User: An arginine projects from a beta strand in the middle of this site, among valines and other arginines. The target is an ACT domain-containing protein from an unclassified Sphingomonas, and the binder is a nanobody.

Target sequence: MRAAHHPAPAPGLHRATTTLVGVTTSCPSGLMRVLDAVLVTGGVPTQIAVRRAAASFRFSVVVADSAASPDRLRNRIAQIVGVRVVAARA

Starting nanobody: QVQLQESGGGLVQAGGSLRLSCAAAGRDFIILDMGWFRQAPGKEREFVGTMDWVDGITYYADSVKGRFIISRDNAKNTVYLQMNSLKPEDTAVYYCAADVYDLGGYRFSDYWGQGTQVTVSS

The predicted pose of the binder on its target:
Amino acid sequence: MRAAHHPAPAPGLHRATTTLVGVTTSCPSGLMRVLDAVLVTGGVPTQIAVRRAAASFRFSVVVADSAASPDRLRNRIAQIVGVRVVAARA
Amino acid sequence: QVQLQESGGGLVQAGGSLRLSCAAAGRDFIILDMGWFRQAPGKEREFVGTMDWVDGITYYADSVKGRFIISRDNAKNTVYLQMNSLKPEDTAVYYCAADVYDLGGYRFSDYWGQGTQVTVSS
Repeated sequence: MRAAHHPAPAPGLHRATTTLVGVTTSCPSGLMRVLDAVLVTGGVPTQIAVRRAAASFRFSVVVADSAASPDRLRNRIAQIVGVRVVAARA
Repeated sequence: QVQLQESGGGLVQAGGSLRLSCAAAGRDFIILDMGWFRQAPGKEREFVGTMDWVDGITYYADSVKGRFIISRDNAKNTVYLQMNSLKPEDTAVYYCAADVYDLGGYRFSDYWGQGTQVTVSS
């Protein structure tokens, strides 16, 4: 029989959500690379938004359960060609 | 919420200069761009210029290129419009606008100031 309950996460051990906000010159390809980078860290995108601007696309991705800190996520995503990170916040 | 407040409007003779300021106040937002629109009496609101907040690249309407300069103070969340070689046709209410990401609502939002009057006399 599978367990019918899950233990509550211990205080102080729960990973906070991280909101990534950025700009890409290409969509969907730039955004897909951002999502792939999130998944590599074990992160779960829970919200994804894209808004077209004059010369670029603006995106946000809310990430749960990532093992990476917001700074590590920012740094990984900043290495994607054509993608710039504006903010990475818990 | 974000509040935008313009200042620096007034009366100036043709050929003169004015500098407008717009400060974004509030919490839990990320600015993506800030810029300026204007509306003359009886006319549609028109784009003047904007600055991408990530890299500082500016874009201008053809009617103001070479005469108007957008700059910013990142630490104060403030955008400026330096208006030079003013013409009577520049007479309008000037509006600050910002495209932001609202962290509280997890969405992109547009904000507008209440406007500041610029009058250029011949």

How do they meet?

Reply: Every structure and effect here comes from a model's prediction and assessment of the interface, not from measurement. Numbering is sequential along each chain rather than by antibody convention.

The binder's CDR3 lays Tyr101, Leu103, Tyr106 and Phe108 across the target's strands. Its Asp99 pairs with target Arg51 and that central arginine, Arg58, while CDR1 and CDR2 add contacts nearby. Each design is compared with the reference, meaning the best so far.

User: Binder Leu32 rests against target Arg58, and binder Tyr59 grazes target Ala55. Which way does affinity move with L32S and Y59W?

Reply: Sharply downward, in the prediction. No reliable pose emerges, so there are no new contacts to read. Losing leucine's packing or adding tryptophan's bulk could be responsible. The starting design remains the reference.

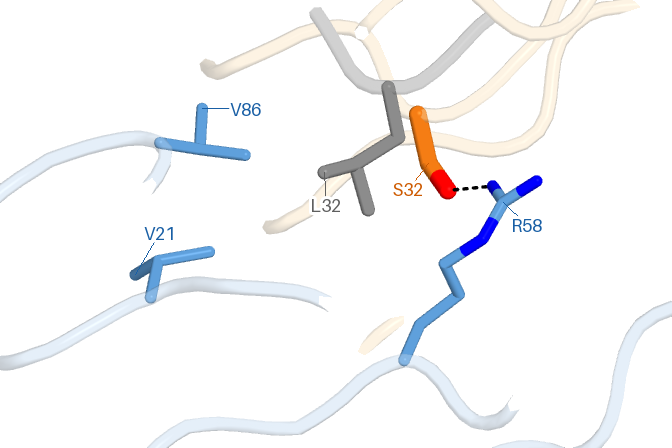
L32S near target Val21, Arg58 and Val86, with the old side chain gray, the new one orange and target residues blue. Dashes in these pictures mark polar contacts in a single prediction; a bond that most other predictions lack is treated as absent in the text.

User: Binder Phe108 lies against target Ala49, Arg51, Arg58 and Phe59. What is the net effect of F108L?

Reply: A large predicted loss in binding, and the binder can no longer be placed with confidence. Leucine is hydrophobic too, but probably cannot replace a broad, flat ring against the arginine side chains.

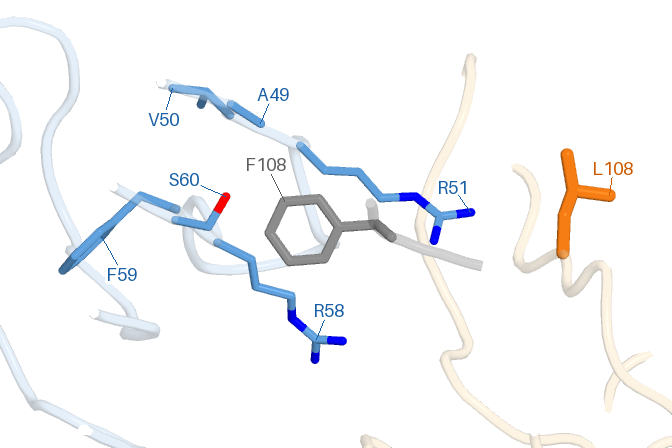
F108L overlaid on the earlier pose, with target Ala49, Arg51, Arg58 and Phe59.

User: Binder Leu103 contacts target Thr19 and Arg89. Does L103N strengthen the hold?

Reply: No, modelled binding gets weaker. Asparagine only brushes those residues, which suggests that a polar amide covers their nonpolar portions less well than leucine does.

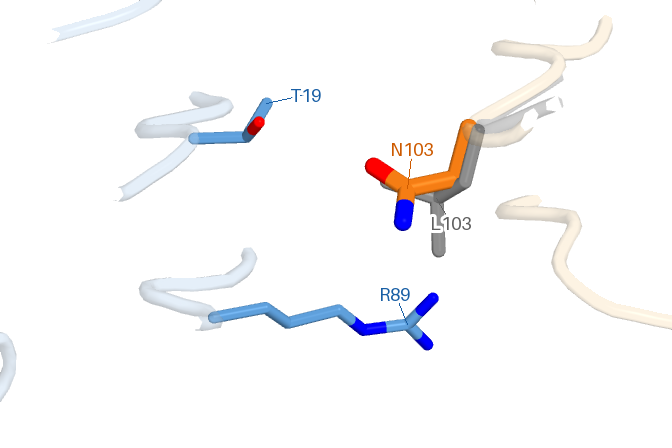
L103N beside target Thr19 and Arg89.

User: Binder Asp99 forms salt bridges with target Arg51 and Arg58. Does D99E weaken or strengthen the association?

Reply: It is predicted to strengthen it. Glutamate keeps the salt bridges and also packs against Arg51. Its extra methylene plausibly gives the same charge a more comfortable reach. D99E enters the reference.

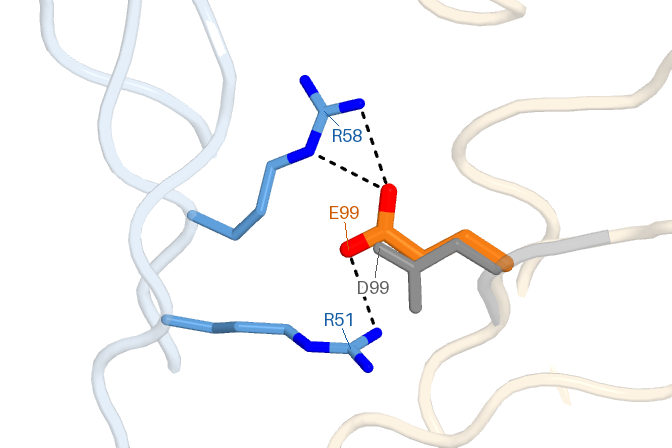
D99E with target Arg51 and Arg58.

User: Binder Asp102, in CDR3, has no consistent target contact. In which direction does D102R change binding, if any?

Reply: Downward: computed binding deteriorates greatly, with no dependable pose. Direct contacts do not explain this. Reversing the charge near an arginine-rich surface may cause repulsion, or the loop may change shape. Asp102 stays.

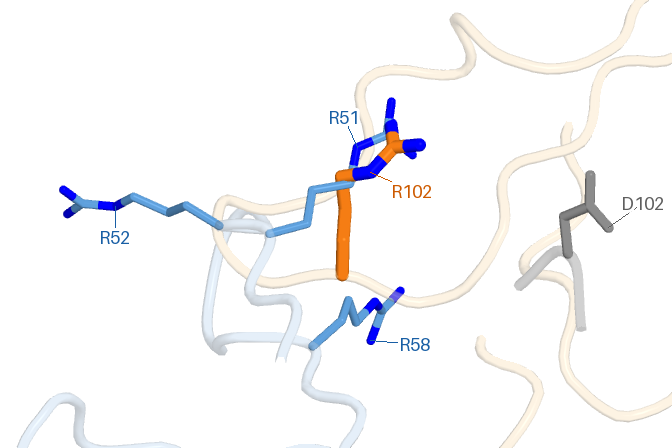
D102R overlaid on the earlier pose, with target Arg51, Arg52 and Arg58.

User: Binder Gly104 also lacks a lasting target contact. Would you expect G104T to destabilise the complex?

Reply: No, predicted stability stays about the same. Threonine finds no steady partner either, so the loop seems to tolerate it without benefit. The reference keeps glycine.

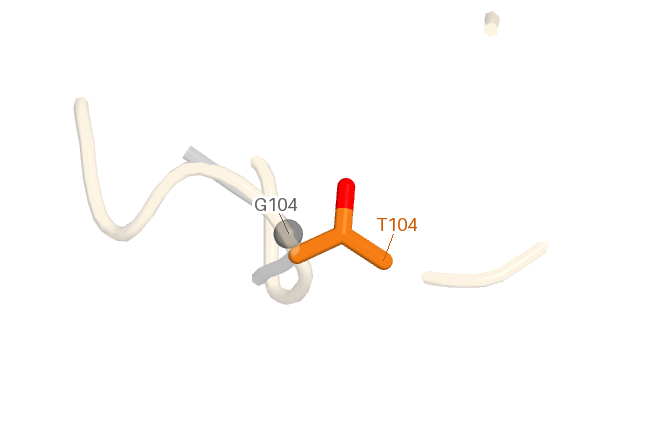
G104T, with no target residue close enough to draw.

User: Binder Asp33, in CDR1, bridges to target Arg58 in the starting design but only skims it in the reference. Where does affinity go with D33A?

Reply: Upward, by the prediction. Alanine also just skims Arg58, while binder Phe108 gains contact with target Val50. With binder Glu99 already pairing with Arg58, the aspartate may be a surplus charge that is costly to bury. D33A joins D99E in the reference.

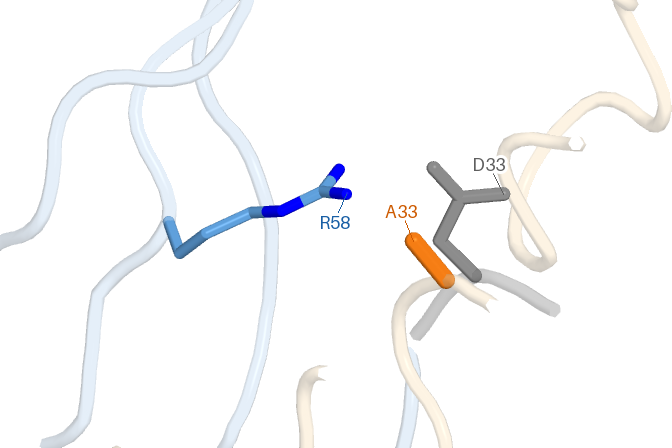
D33A beside target Arg58.

User: Binder Tyr101 covers target Thr19, Val21 and Ser60, hydrogen bonding to that serine. Binder Tyr106 sits on target Gln47 and Val62. What is the net result of Y101Q with Y106Q?

Reply: A heavy loss in expected binding, with no trustworthy pose. Glutamine can hydrogen bond but lacks a ring, so lost aromatic packing is a likely cause. Neither substitution can be singled out.

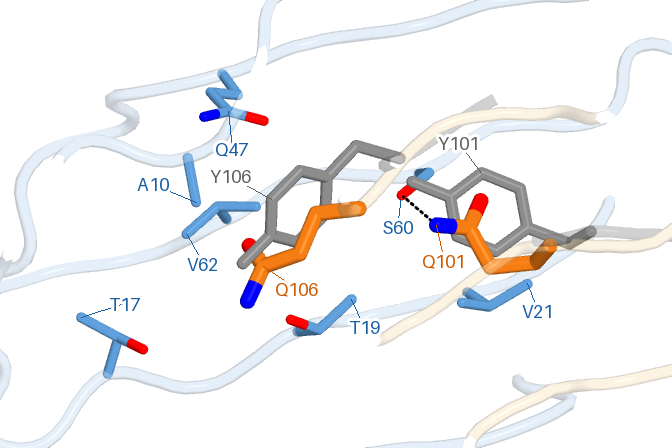
Y101Q and Y106Q with target Thr19, Val21, Gln47, Ser60 and Val62.

User: Binder Phe108 now touches target Ala49, Val50, Arg51, Arg58 and Phe59. Does F108Y tighten the binder's grip?

Reply: No, predicted binding gets much weaker. Tyrosine still meets the arginines and hydrogen bonds to the backbone of target Phe59, but stops packing against Ala49, Val50 and Phe59. Accommodating the hydroxyl apparently unseats the ring, at a cost the new bond does not repay.

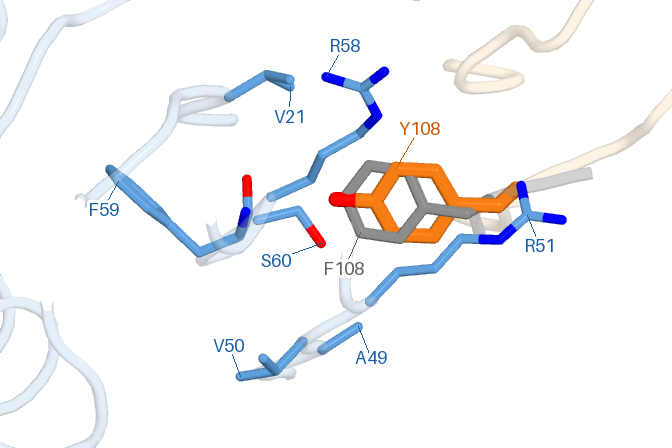
F108Y among target Ala49, Val50, Arg51, Arg58 and Phe59.

User: Binder Leu103 still leans on target Thr19 and Arg89, and binder Ser109 hardly reaches target Arg51. Do L103F and S109A together weaken or strengthen the association?

Reply: They strengthen it in the model. Phe103 keeps leucine's partners and extends to target Val21 and Ala87, while Ala109 remains marginal. Binder Ile30 moves from target Ala87 to Val86, binder Tyr101 loses its hydrogen bond, and binder Phe108 leaves target Val50.

The ring's wider coverage is the likelier explanation, although the pair does not isolate it. Both substitutions enter the reference.

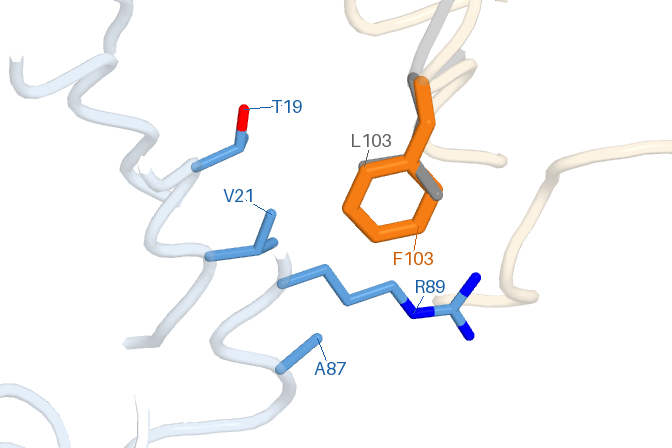
L103F with target Thr19, Val21, Ala87 and Arg89.

User: Binder Tyr101 rests on target Thr19, Val21 and Ser60, and binder Phe108 on target Ala49, Arg51, Arg58, Phe59 and Ser60. What direction does binding take with Y101Q plus F108Y?

Reply: Steeply downward, as computed, and the pose shifts. Gln101 touches Thr19 and Val21 and hydrogen bonds to Ser60, but Tyr108 loses Arg58 and Phe59. Binder Leu32 also loses its backbone hydrogen bond to Arg58. F108Y is already damaging alone, so glutamine's share is unclear.

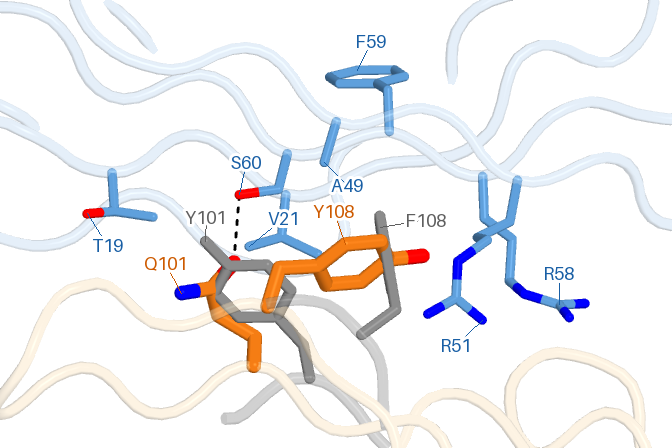
F108Y and Y101Q with target Thr19, Val21, Ala49, Arg51, Arg58 and Ser60.

User: Binder Gly104, now next to Phe103, still makes no regular target contact. Would G104T destabilise this complex?

Reply: No, stability is expected to be roughly unchanged. Threonine again does not engage the target, even with a different neighbour, and is not carried forward.

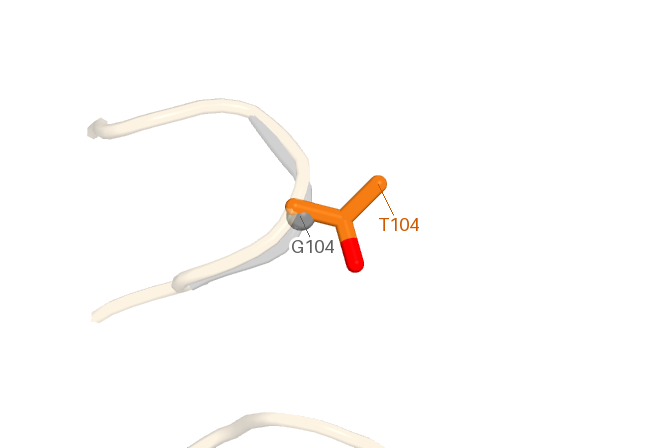
G104T, with no target residue within drawing range.

User: Binder Asp52, in CDR2, makes a salt bridge with target Arg58. Which way does D52E move affinity?

Reply: Nowhere much; predicted affinity stays put. Glutamate preserves the bridge, while other contacts trade off: binder Leu32, for example, gains target Val86 but loses its backbone hydrogen bond to Arg58. Either acid seems to serve, and the reference keeps Asp52.

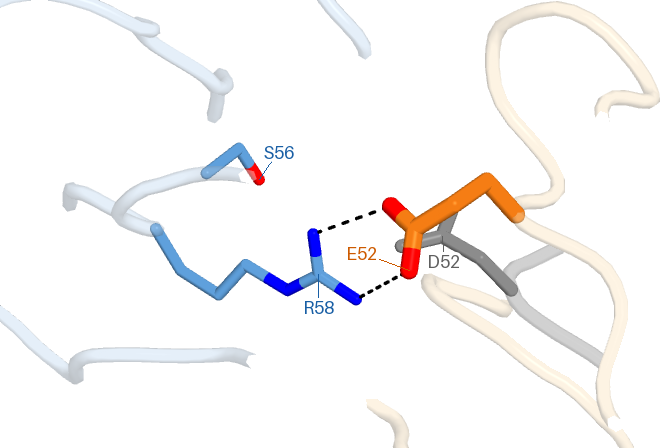
D52E near target Ser56 and Arg58.

User: Binder Tyr101 spans target Thr19, Val21 and Ser60. What is the net effect of Y101I?

Reply: A large net loss in modelled binding. Isoleucine retains only Val21, and binder Tyr106 slips off target Gln47. A short, branched side chain probably cannot stretch across the strands as the ring does.

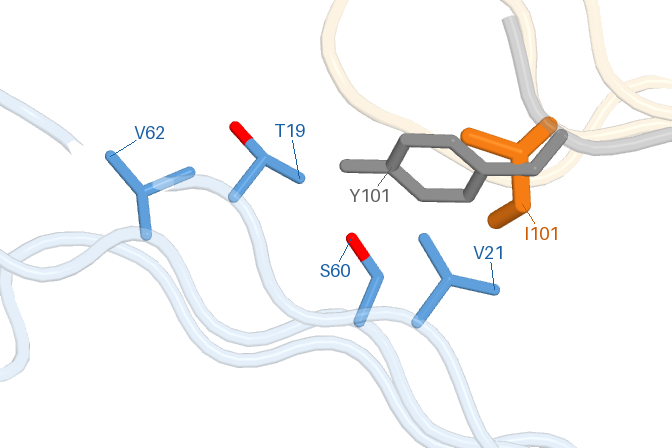
Y101I with target Thr19, Val21, Ser60 and Val62.

User: Does D52I, replacing the binder aspartate paired with target Arg58, strengthen the hold?

Reply: No, binding is predicted to weaken. Isoleucine scarcely meets Arg58, and backbone hydrogen bonds from binder Leu32 and Val54 to target Arg58 and Arg84, respectively, disappear. Since glutamate is tolerated, charge appears to matter more here than exact length.

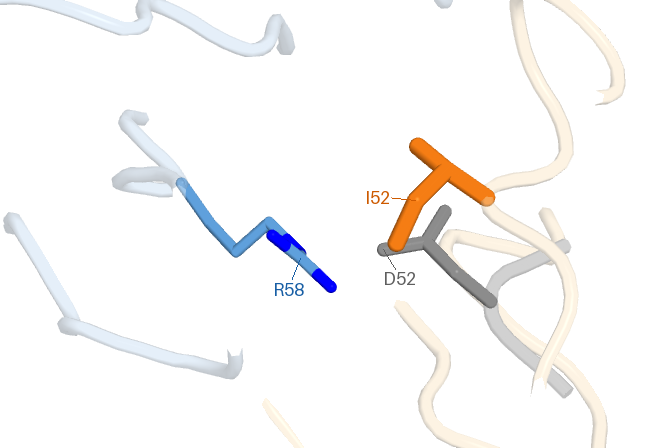
D52I beside target Arg58.

User: Binder Asp55, in CDR2, now only grazes target Arg84, while binder Phe103 covers target Thr19, Val21, Ala87 and Arg89. Does D55S with F103V weaken or strengthen the association?

Reply: It weakens it greatly, in the prediction. Ser55 is as marginal as the aspartate, but Val103 keeps just a faint touch on Arg89. Binder Tyr101 regains its hydrogen bond without rescuing the design. Lost coverage at 103 would fit the asparagine result, though removing the negative charge may contribute.

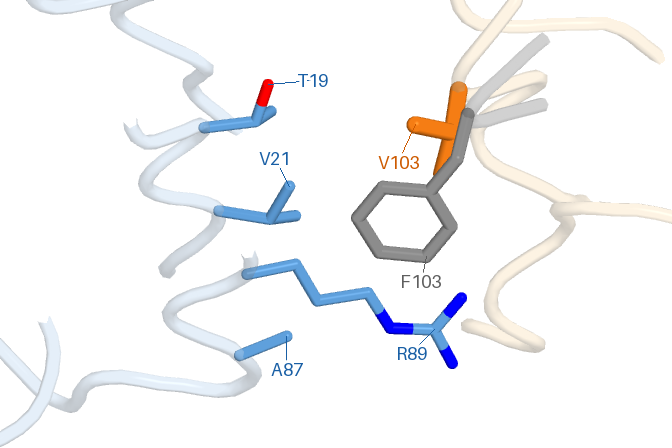
F103V with target Thr19, Val21, Ala87 and Arg89.

User: With binder Tyr101 seated on target Thr19, Val21 and Ser60, in which direction does Y101W take binding?

Reply: Downward: computed binding declines, though less than with isoleucine. Tryptophan keeps the same partners, but neighbours rearrange, with binder Ile30 exchanging target Val21 and Val86 for Ala87. The larger ring may preserve coverage while crowding its surroundings.

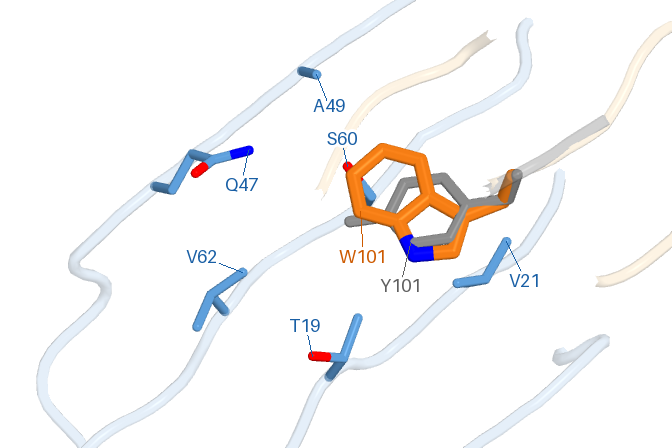
Y101W among target Thr19, Val21, Gln47, Ser60 and Val62.

User: Binder Ala33 lightly brushes target Arg58, and binder Asp110 forms a salt bridge with target Arg51. Would you expect A33V with D110Y to destabilise the complex?

Reply: Yes, the prediction is strong destabilisation. Val33 and Tyr110 make only glancing contact with those arginines. The salt bridge is gone, and binder Glu99 stops packing against Arg51. The lost charge pair is the likelier cause, but an effect of valine cannot be excluded.

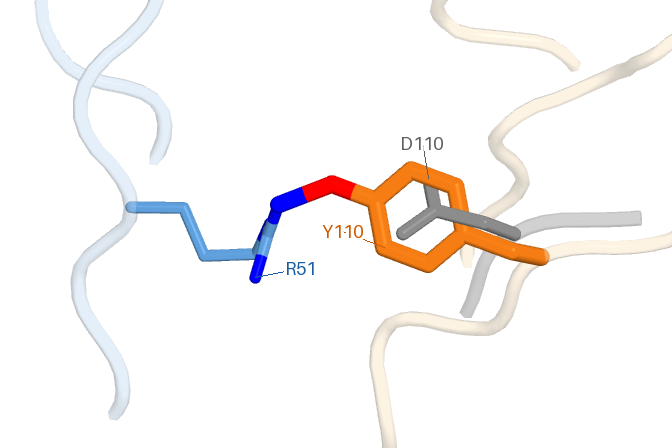
D110Y beside target Arg51.

User: Which design is best overall?

Reply: The one carrying D33A, D99E, L103F and S109A. Its predicted binding is far better than the starting design's, and its interface is modelled with confidence.

Its sequence: QVQLQESGGGLVQAGGSLRLSCAAAGRDFIILAMGWFRQAPGKEREFVGTMDWVDGITYYADSVKGRFIISRDNAKNTVYLQMNSLKPEDTAVYYCAAEVYDFGGYRFADYWGQGTQVTVSS

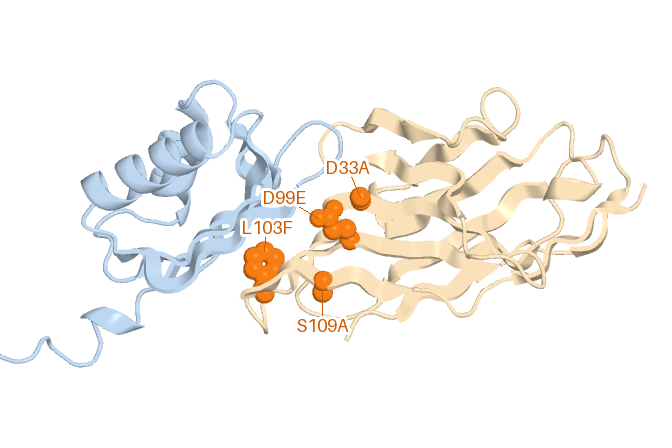
The whole final complex, with the target pale blue, the binder pale orange and side chains that differ from the start as orange spheres.

User: What does this target want from a binder?

Reply: The predictions favour aromatic rings across its strands and well-placed acids at its arginines. Binder position 108 prefers phenylalanine against target Arg51 and Arg58, over either leucine or tyrosine. Position 101 prefers tyrosine across target Thr19, Val21 and Ser60, over isoleucine or tryptophan. Position 103 appears to suit a large hydrophobic side chain, with phenylalanine doing best alongside Ala109. Binder Leu32 and Tyr106 also pack at the interface, though neither is tested alone.

For charge, the predictions favour glutamate at binder position 99, either acid at 52, and probably aspartate at 110. More acid is not automatically better, since alanine beats a poorly engaged aspartate at 33. They argue against arginine at 102, against shrinking the rings, and against trading snug packing for a hydrogen bond.